Substitutions in a nanobody against 5-hydroxyisourate hydrolase

The target is 5-hydroxyisourate hydrolase from an unclassified Pseudoalteromonas.

Target sequence: MSKSPITTHILDTSTGKPAANVAVKLFKLTNNEWVQLTQGKTDSDGRITDWLNTEVEFATYKLVFDLDSYYQNQPTPAFYPEAQITFRLQDTKHHHIPLLLSPFGYSTYRGS

Starting nanobody, numbered sequentially along the chain: EVQLVESGGGLVQAGGSLRLSCVASGIRFGLLIAAWYRQPPGNERDWVATILYGRLFYADSVKGRFTVSRDNAKNTLYLQMNSLEPEDTATYYCWDFFDDIWGQGTLVTVSS

Co-folded model of the target and the binder:
């Protein structure tokens, strides 16, 4: 199976391990509205790589991570119930949007 | 292109030591967030250790016996394995978080 054109990967920085079973939704900005394209959960390696099988357009997209569902099974409660990452798709290359996650914050980078 | 290549595996007697290397080429963040995994014969892949901006995390089964280090100048991640046991027999894989790539693995066989 080939990878989807947009993928994500979550690392829990408090444990050093991938964050499994995190619910994630992908949206596209269409006519000033967010339209959900797909959703999934991270696998045991903390990845979603096969959840979108359609062409992508040069547009603005958003990932929404459900952190509450993840942290309900963890000893430390989360301050942030969700994380949202808005990004632009500006070329046809694969876009990997990783999330570094802790109970007190989150960050992302596009791999160079 | 981005590539990880593991080396240093081989046959060793129980109680012995090996040092594995993972050499990265074309990566954008120099193995700043990277991990070692292993897959024993006929079993699923297990997490071994993570380096996260210099912080080190280890699976309980390897604590005190395995050490991760990194050489920034050589873009190389190391796994020093001491006091090896037959249960450590596996193919060892290097993984980079930002580019979400794996090496092809290096086989370690520990004989009793």
């Amino acid at each position: 199976m080939s990878k989807s054109p947009i993928t994500t990967h979550i690392l829990d920085t408090s444990t050093g391990k991938p964050a499994a079973n995190v619910a994630v939704k992908l949206f596209k900005l269409t006519n000033n509205e967010w339209v959900q394209l797909t959703q999934g959960k991270t696998d045991s390696d903390g990845r979603i790589t096969d959840w979108l099988n359609t062409e992508v357009e040069f547009a603005t997209y958003k990932l929404v991570f459900d952190l509450d569902s993840y942290y309900q099974n963890q000893p430390t409660p989360a301050f942030y119930p969700e994380a949202q990452i808005t990004f632009r798709l500006q070329d046809t290359k694969h876009h990997h949007i990783p999330l570094l996650l802790s109970p007190f914050g989150y960050s992302t980078y596009r791999g160079s | 292109e981005v590539q990880l290549v593991e080396s240093g595996g081989g046959l060793v007697q129980a109680g012995g030591s090996l040092r594995l290397s993972c050499v990265a080429s074309g990566i954008r963040f120099g193995l700043l967030i990277a991990a070692w995994y292993r897959q024993p014969p006929g079993n699923e892949r297990d997490w071994v250790a993570t380096i996260l901006y210099g912080r080190l995390f280890y699976a309980d089964s390897v604590k005190g016996r395995f050490t991760v280090s990194r050489d920034n100048a050589k873009n190389t991640l190391y796994l020093q394995m001491n006091s090896l046991e037959p249960e450590d027999t596996a193919t060892y894989y290097c993984w980079d978080f930002f580019d979400d790539i794996w090496g092809q693995g290096t086989l370690v066989t520990v004989s009793s």

Every structure and binding effect described here is predicted by computer rather than measured.

Step 1. Is F57T deleterious to binding of the target? Prediction: Yes, severely so, compared with the starting design. The binder's F57, in CDR2, lays its ring against target S14, T15 and G16, where a loop runs into a strand. With threonine, the model cannot place the binder reliably. A short, polar side chain probably covers too little of this stretch. The starting design remains the current lead.

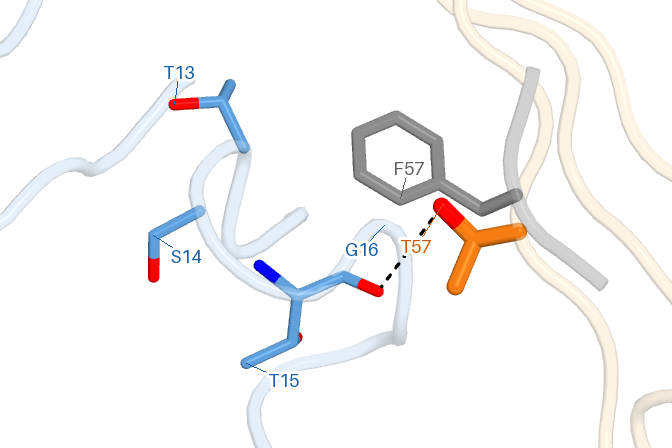
F57T near target T13, S14, T15 and G16, with the old side chain in gray, the new one in orange and target residues in blue. These views use one predicted model apiece and draw its polar contacts as dashes; only those that persist from model to model count as bonds in the text.

Step 2. How does the variant with F29H, R55K and D100N fare against the current lead? Prediction: It fares far worse and is dropped. Binder F29, in CDR1, has no lasting target contact, while R55, in CDR2, hydrogen-bonds to the backbone of target T13. Binder D100, in CDR3, hydrogen-bonds to target H9 and forms a salt bridge with target R47. Asparagine lacks the charge for that bridge, but the variant's placement is uncertain and no single substitution can be blamed.

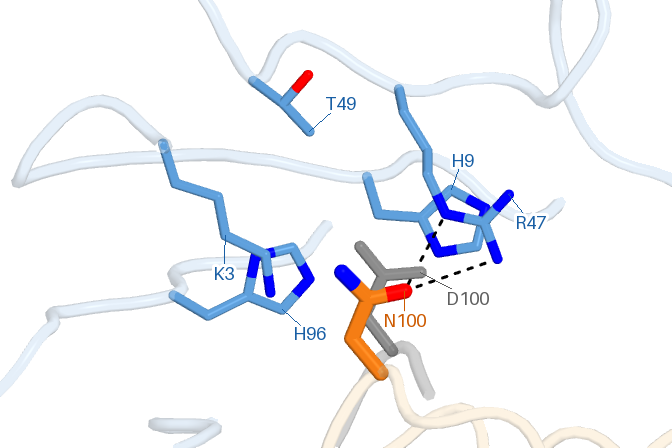
D100N with target H9, R47 and H96.

Step 3. Do R28S, T50S and Y53D together weaken or strengthen the binder's grip? Prediction: They weaken it greatly, so the lead stands. In the lead, CDR1 residue R28 touches target G111 and hydrogen-bonds to S112. In CDR2, T50 rests on target G16 and hydrogen-bonds to its backbone, while Y53 has no consistent contact. The substitutions shorten all three side chains and shift the charge toward negative. No dependable binding arrangement emerges, and their separate effects are unknown.

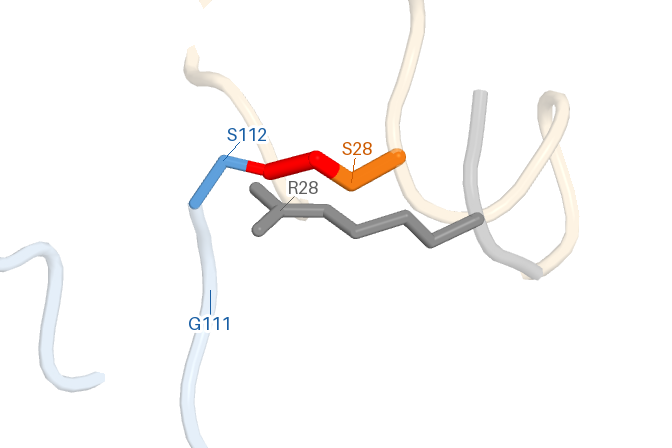
R28S beside target G111 and S112.

Step 4. How do R28G, F29P and T50I change binding to the target? Prediction: They erode it badly and are discarded. Glycine removes the side chain that reaches target G111 and S112, and isoleucine replaces the hydroxyl beside target G16 with a bulkier hydrocarbon group. Glycine and proline side by side could also reshape CDR1. Crowding and loop distortion are both plausible, but the complex is too uncertain to tell.

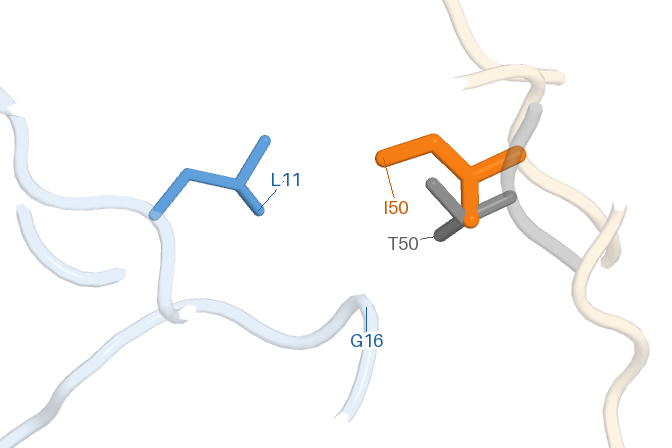
T50I with target L11 and G16.

Step 5. Is F57H deleterious to binding? Prediction: Yes, deleterious, though less so than threonine, and the lead is unchanged. Histidine keeps a flat ring at the position facing target S14, T15 and G16, but that ring is smaller and more polar. The binder's position becomes uncertain, which suggests that aromatic character alone cannot replace phenylalanine.

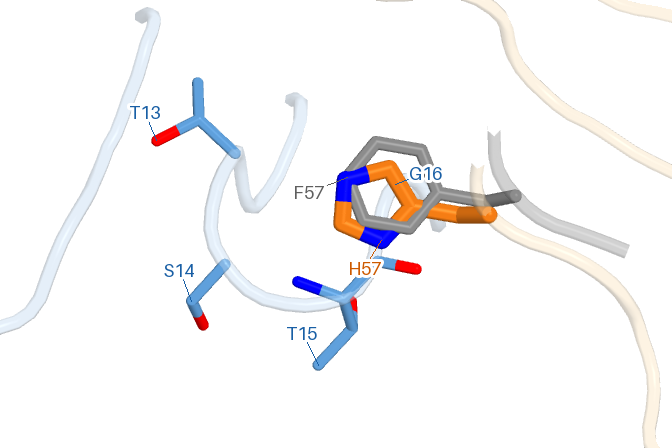
F57H alongside target T13 through G16.

Step 6. How does the F57L variant fare against the current lead? Prediction: It fares worse and is set aside. Leucine is hydrophobic, but it lacks the flat face that phenylalanine presents to target S14, T15 and G16, and the model again finds no trustworthy placement. Taken with histidine, this suggests that the site favors a side chain that is both flat and nonpolar.

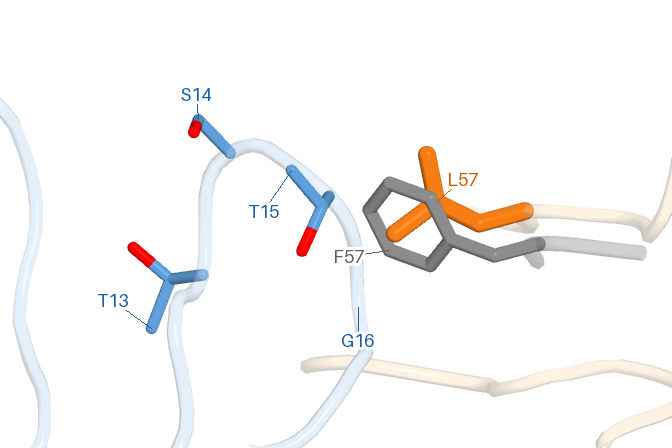
F57L next to target T13 through G16.

Step 7. Does R28T weaken or strengthen the grip? Prediction: Neither, the grip is essentially unchanged, and the lead keeps R28. Threonine gives up the arginine's contact with target G111 and its hydrogen bond to S112, and forms no lasting contact of its own. These interactions at the end of the target chain appear dispensable, so their loss alone is unlikely to explain steps 3 and 4.

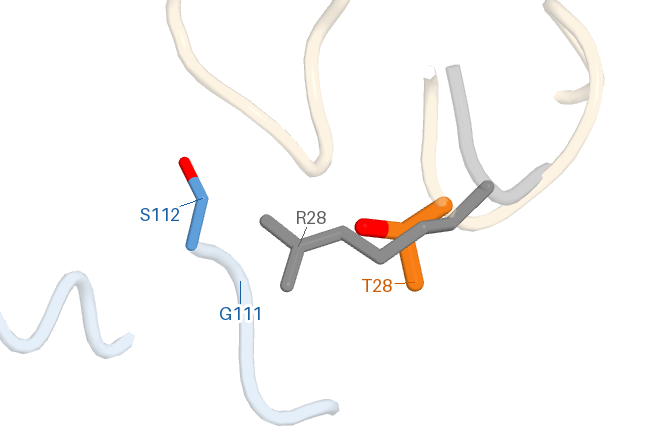
R28T with target G111 and S112.

Step 8. How does D100S change binding? Prediction: It erodes binding sharply and is not kept. The binder's aspartate hydrogen-bonds to target H9, lies against R47 and H96, and pairs with the positive charge of R47. Serine is shorter and neutral, and with it the model finds no convincing complex. This lone substitution shows that the position matters, probably through its charge and reach.

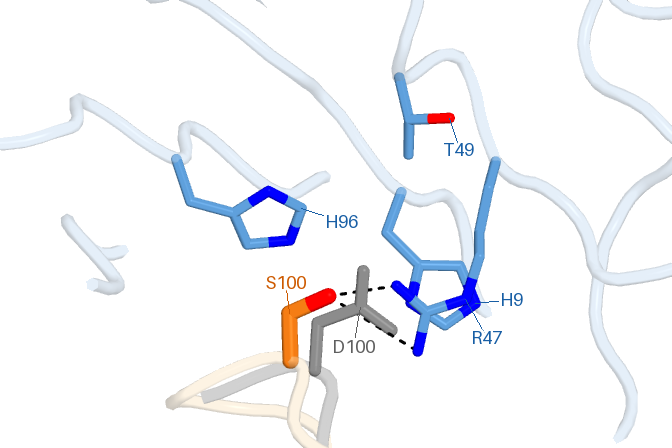
D100S near target H9, R47 and H96.

Step 9. Are F29L, T50V and F57W together deleterious to binding? Prediction: Yes, strongly, and the starting design is still the lead. Binder F29 has no regular contact to lose. Valine resembles T50 in shape but cannot make its hydrogen bond to target G16, and tryptophan puts a larger ring against S14, T15 and G16. That ring may fit poorly, but with three substitutions and no reliable placement, the cause stays open.

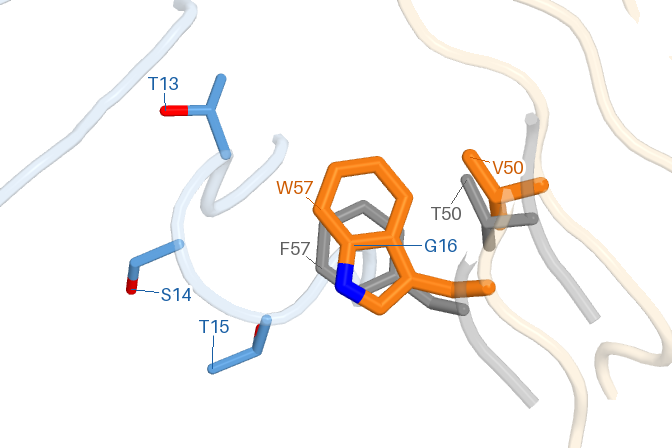
F57W and T50V with target T13 through G16.

Step 10. How does the variant with T50A, L52V and D100E fare against the current lead? Prediction: It fares better and becomes the lead, carrying all three substitutions forward. In CDR2, A50 still touches target G16, without the hydrogen bond, and V52 keeps leucine's contact with T13. Binder E100 retains the salt bridge to target R47 and the hydrogen bond to H9, and adds one to H96. Elsewhere, binder I33 gains contact with target L11 and binder F98 with target L100, while binder R45 loses both a salt bridge to target D45 and an unfavorable closeness to target R47. The longer acid and trimmed CDR2 may let the binder settle differently, though none of the three can be credited alone.

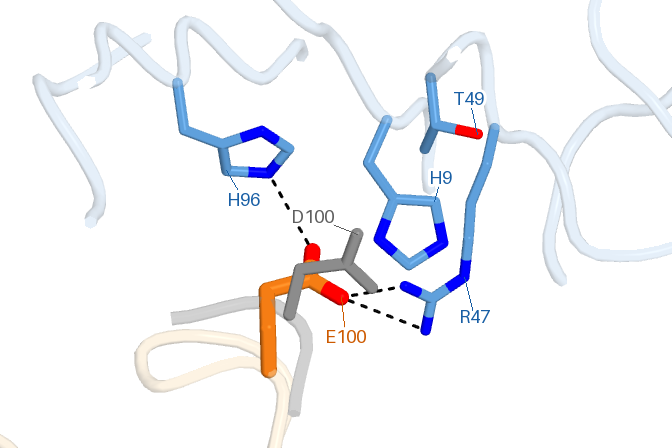
D100E among target H9, R47, T49 and H96.

Step 11. Does F57N weaken or strengthen the grip of this new lead? Prediction: It weakens it greatly, so F57 stays. Asparagine touches only target T15, where phenylalanine spans S14, T15 and G16. Binder F98 gains a backbone hydrogen bond with target Y109, which evidently does not compensate. As with threonine, a small polar side chain seems to leave too much of this surface uncovered.

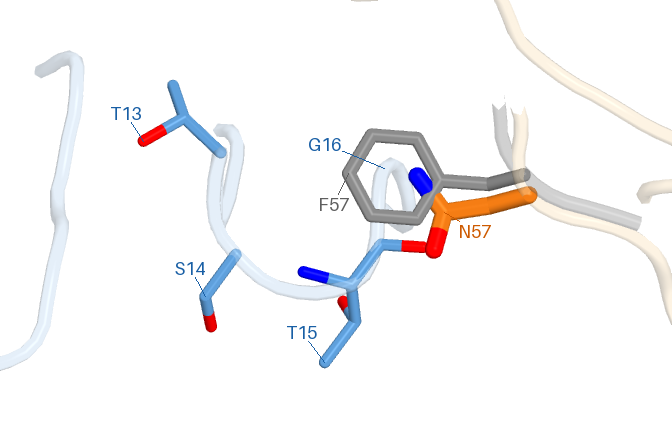
F57N facing target T13 through G16.

Step 12. How does F98Y change binding? Prediction: It leaves binding about as is, and the lead retains F98. This CDR3 phenylalanine lies against target L100 and Y109. Tyrosine keeps the Y109 contact, loses the one with L100 and forms no hydrogen bond through its added hydroxyl. Either ring seems adequate beside Y109.

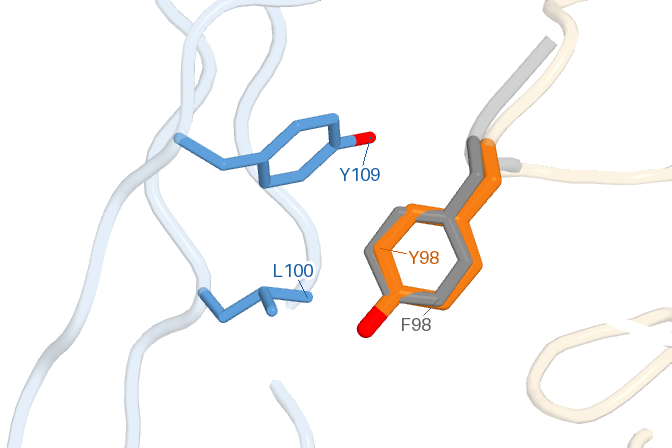
F98Y with target L100 and Y109.

Step 13. Is F97I deleterious to binding? Prediction: Yes, deleterious, and it is not adopted. In the current lead, CDR3 residue F97 meets target H9, L11, L100 and Y109. Isoleucine still reaches H9 and L11 and makes a backbone hydrogen bond with Y109, but no longer lies against L100 or Y109. The smaller, branched side chain probably underfills this largely hydrophobic patch.

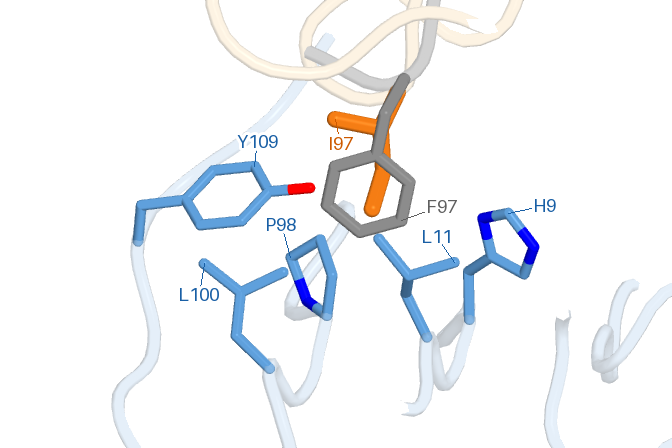
F97I amid target H9, L11, P98, L100 and Y109.

Step 14. How does the F97W variant fare against the current lead? Prediction: It fares better and takes over as the lead. Tryptophan keeps phenylalanine's contacts with target H9, L11 and L100, extends to I10, and now meets Y109 through a hydrogen bond. Its broad ring system, which carries an NH donor, probably fills the patch more fully. The predicted order of isoleucine, phenylalanine and tryptophan follows increasing size.

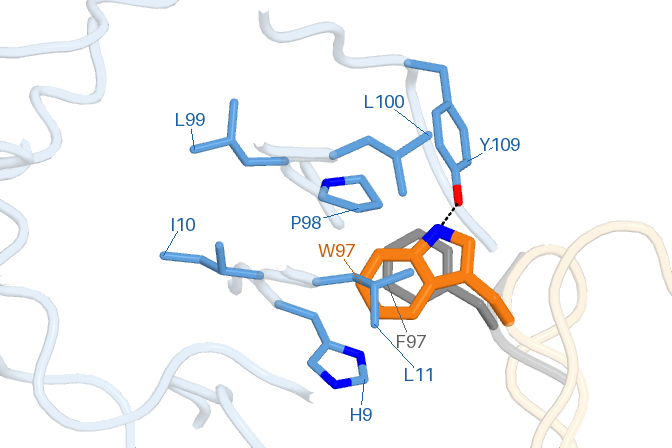
F97W with target H9, I10, L11, L100 and Y109.

Step 15. Do Y53W, F57I and F98Y together weaken or strengthen the grip? Prediction: They weaken it, and the lead holds. Binder Y53 only grazes target L100, whereas W53 lies against both T13 and L100. Binder R55 also gains hydrogen bonds to the backbone of target T13 and S14. However, I57 keeps only T15, losing S14 and G16, and Y98 loses target L100. Earlier single substitutions make F57I the likeliest cause, but it is not isolated here, and the value of W53 remains unknown.

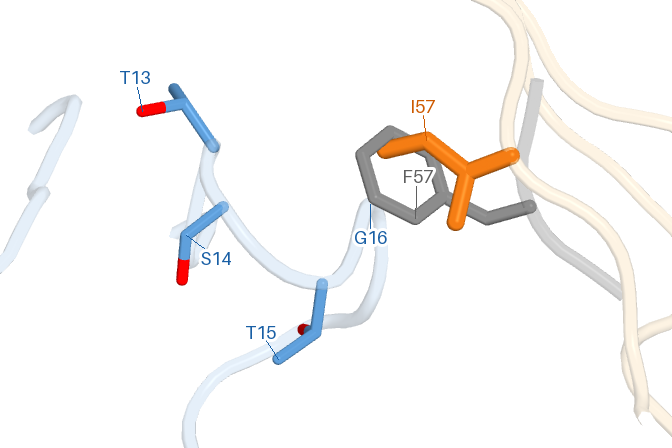
F57I beside target T13 through G16.

Step 16. How do Y53R, F57V and E100I change binding? Prediction: They erode it severely and are not kept. Arginine brings a positive charge near hydrophobic target L100, and valine removes the ring covering S14, T15 and G16. Isoleucine can make neither glutamate's salt bridge to target R47 nor its hydrogen bonds to H9 and H96. The binder cannot be placed with confidence. The latter two losses echo earlier steps, though the blame cannot be divided.

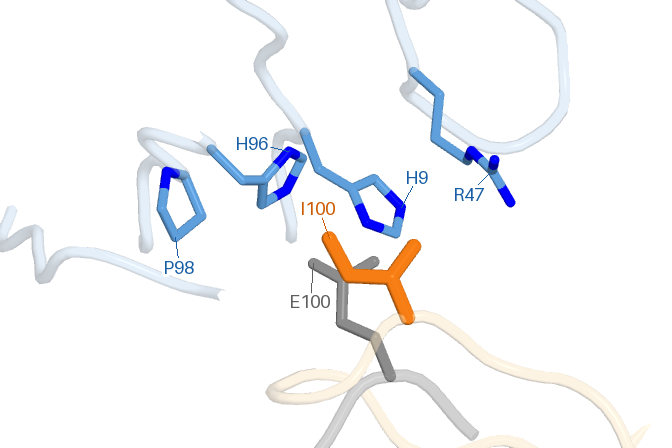
E100I near target H9, R47, H96 and P98.

The best design overall is the lead from step 14, which carries T50A, L52V, F97W and D100E. It is predicted to bind far better than the starting nanobody, and its modelled interface is moderately confident.

Final sequence: EVQLVESGGGLVQAGGSLRLSCVASGIRFGLLIAAWYRQPPGNERDWVAAIVYGRLFYADSVKGRFTVSRDNAKNTLYLQMNSLEPEDTATYYCWDWFDEIWGQGTLVTVSS

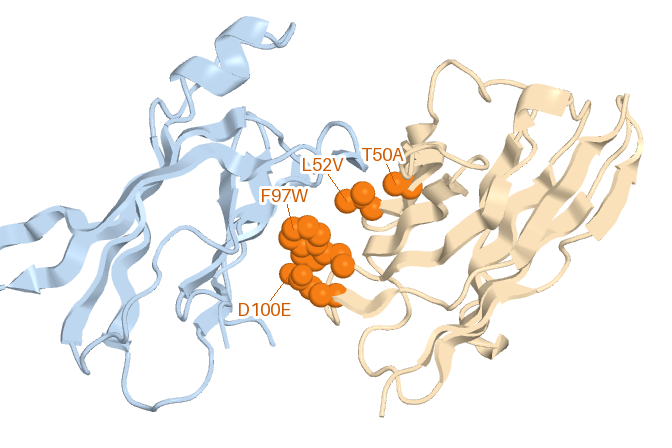
The whole final complex, with the target in pale blue, the binder in pale orange and the side chains that differ from the start as orange spheres.

Against this target, the predictions favor an interface carried by binder positions 57, 97 and 100. Position 57 does best with phenylalanine, spread across target S14, T15 and G16. Position 97 favors a large aromatic side chain, with tryptophan covering target H9, I10, L11 and L100 and hydrogen-bonding to Y109. Position 100 favors an acid that pairs with target R47, and the best design's glutamate also hydrogen-bonds to H9 and H96.

Around these anchors, binder I33 meets target L11 and L100, W47 meets G16 and K17, and W95 meets H9. The small A50 and V52 suit target G16 and T13, although they are only tested together with E100. Position 98 accepts phenylalanine or tyrosine, and the contacts of R28 appear optional.

The predictions argue against replacing F57, shrinking the side chain at 97 or removing the negative charge at 100. They also caution against judging a design by added hydrogen bonds, since several variants gain them while losing nonpolar contact and are predicted to bind worse.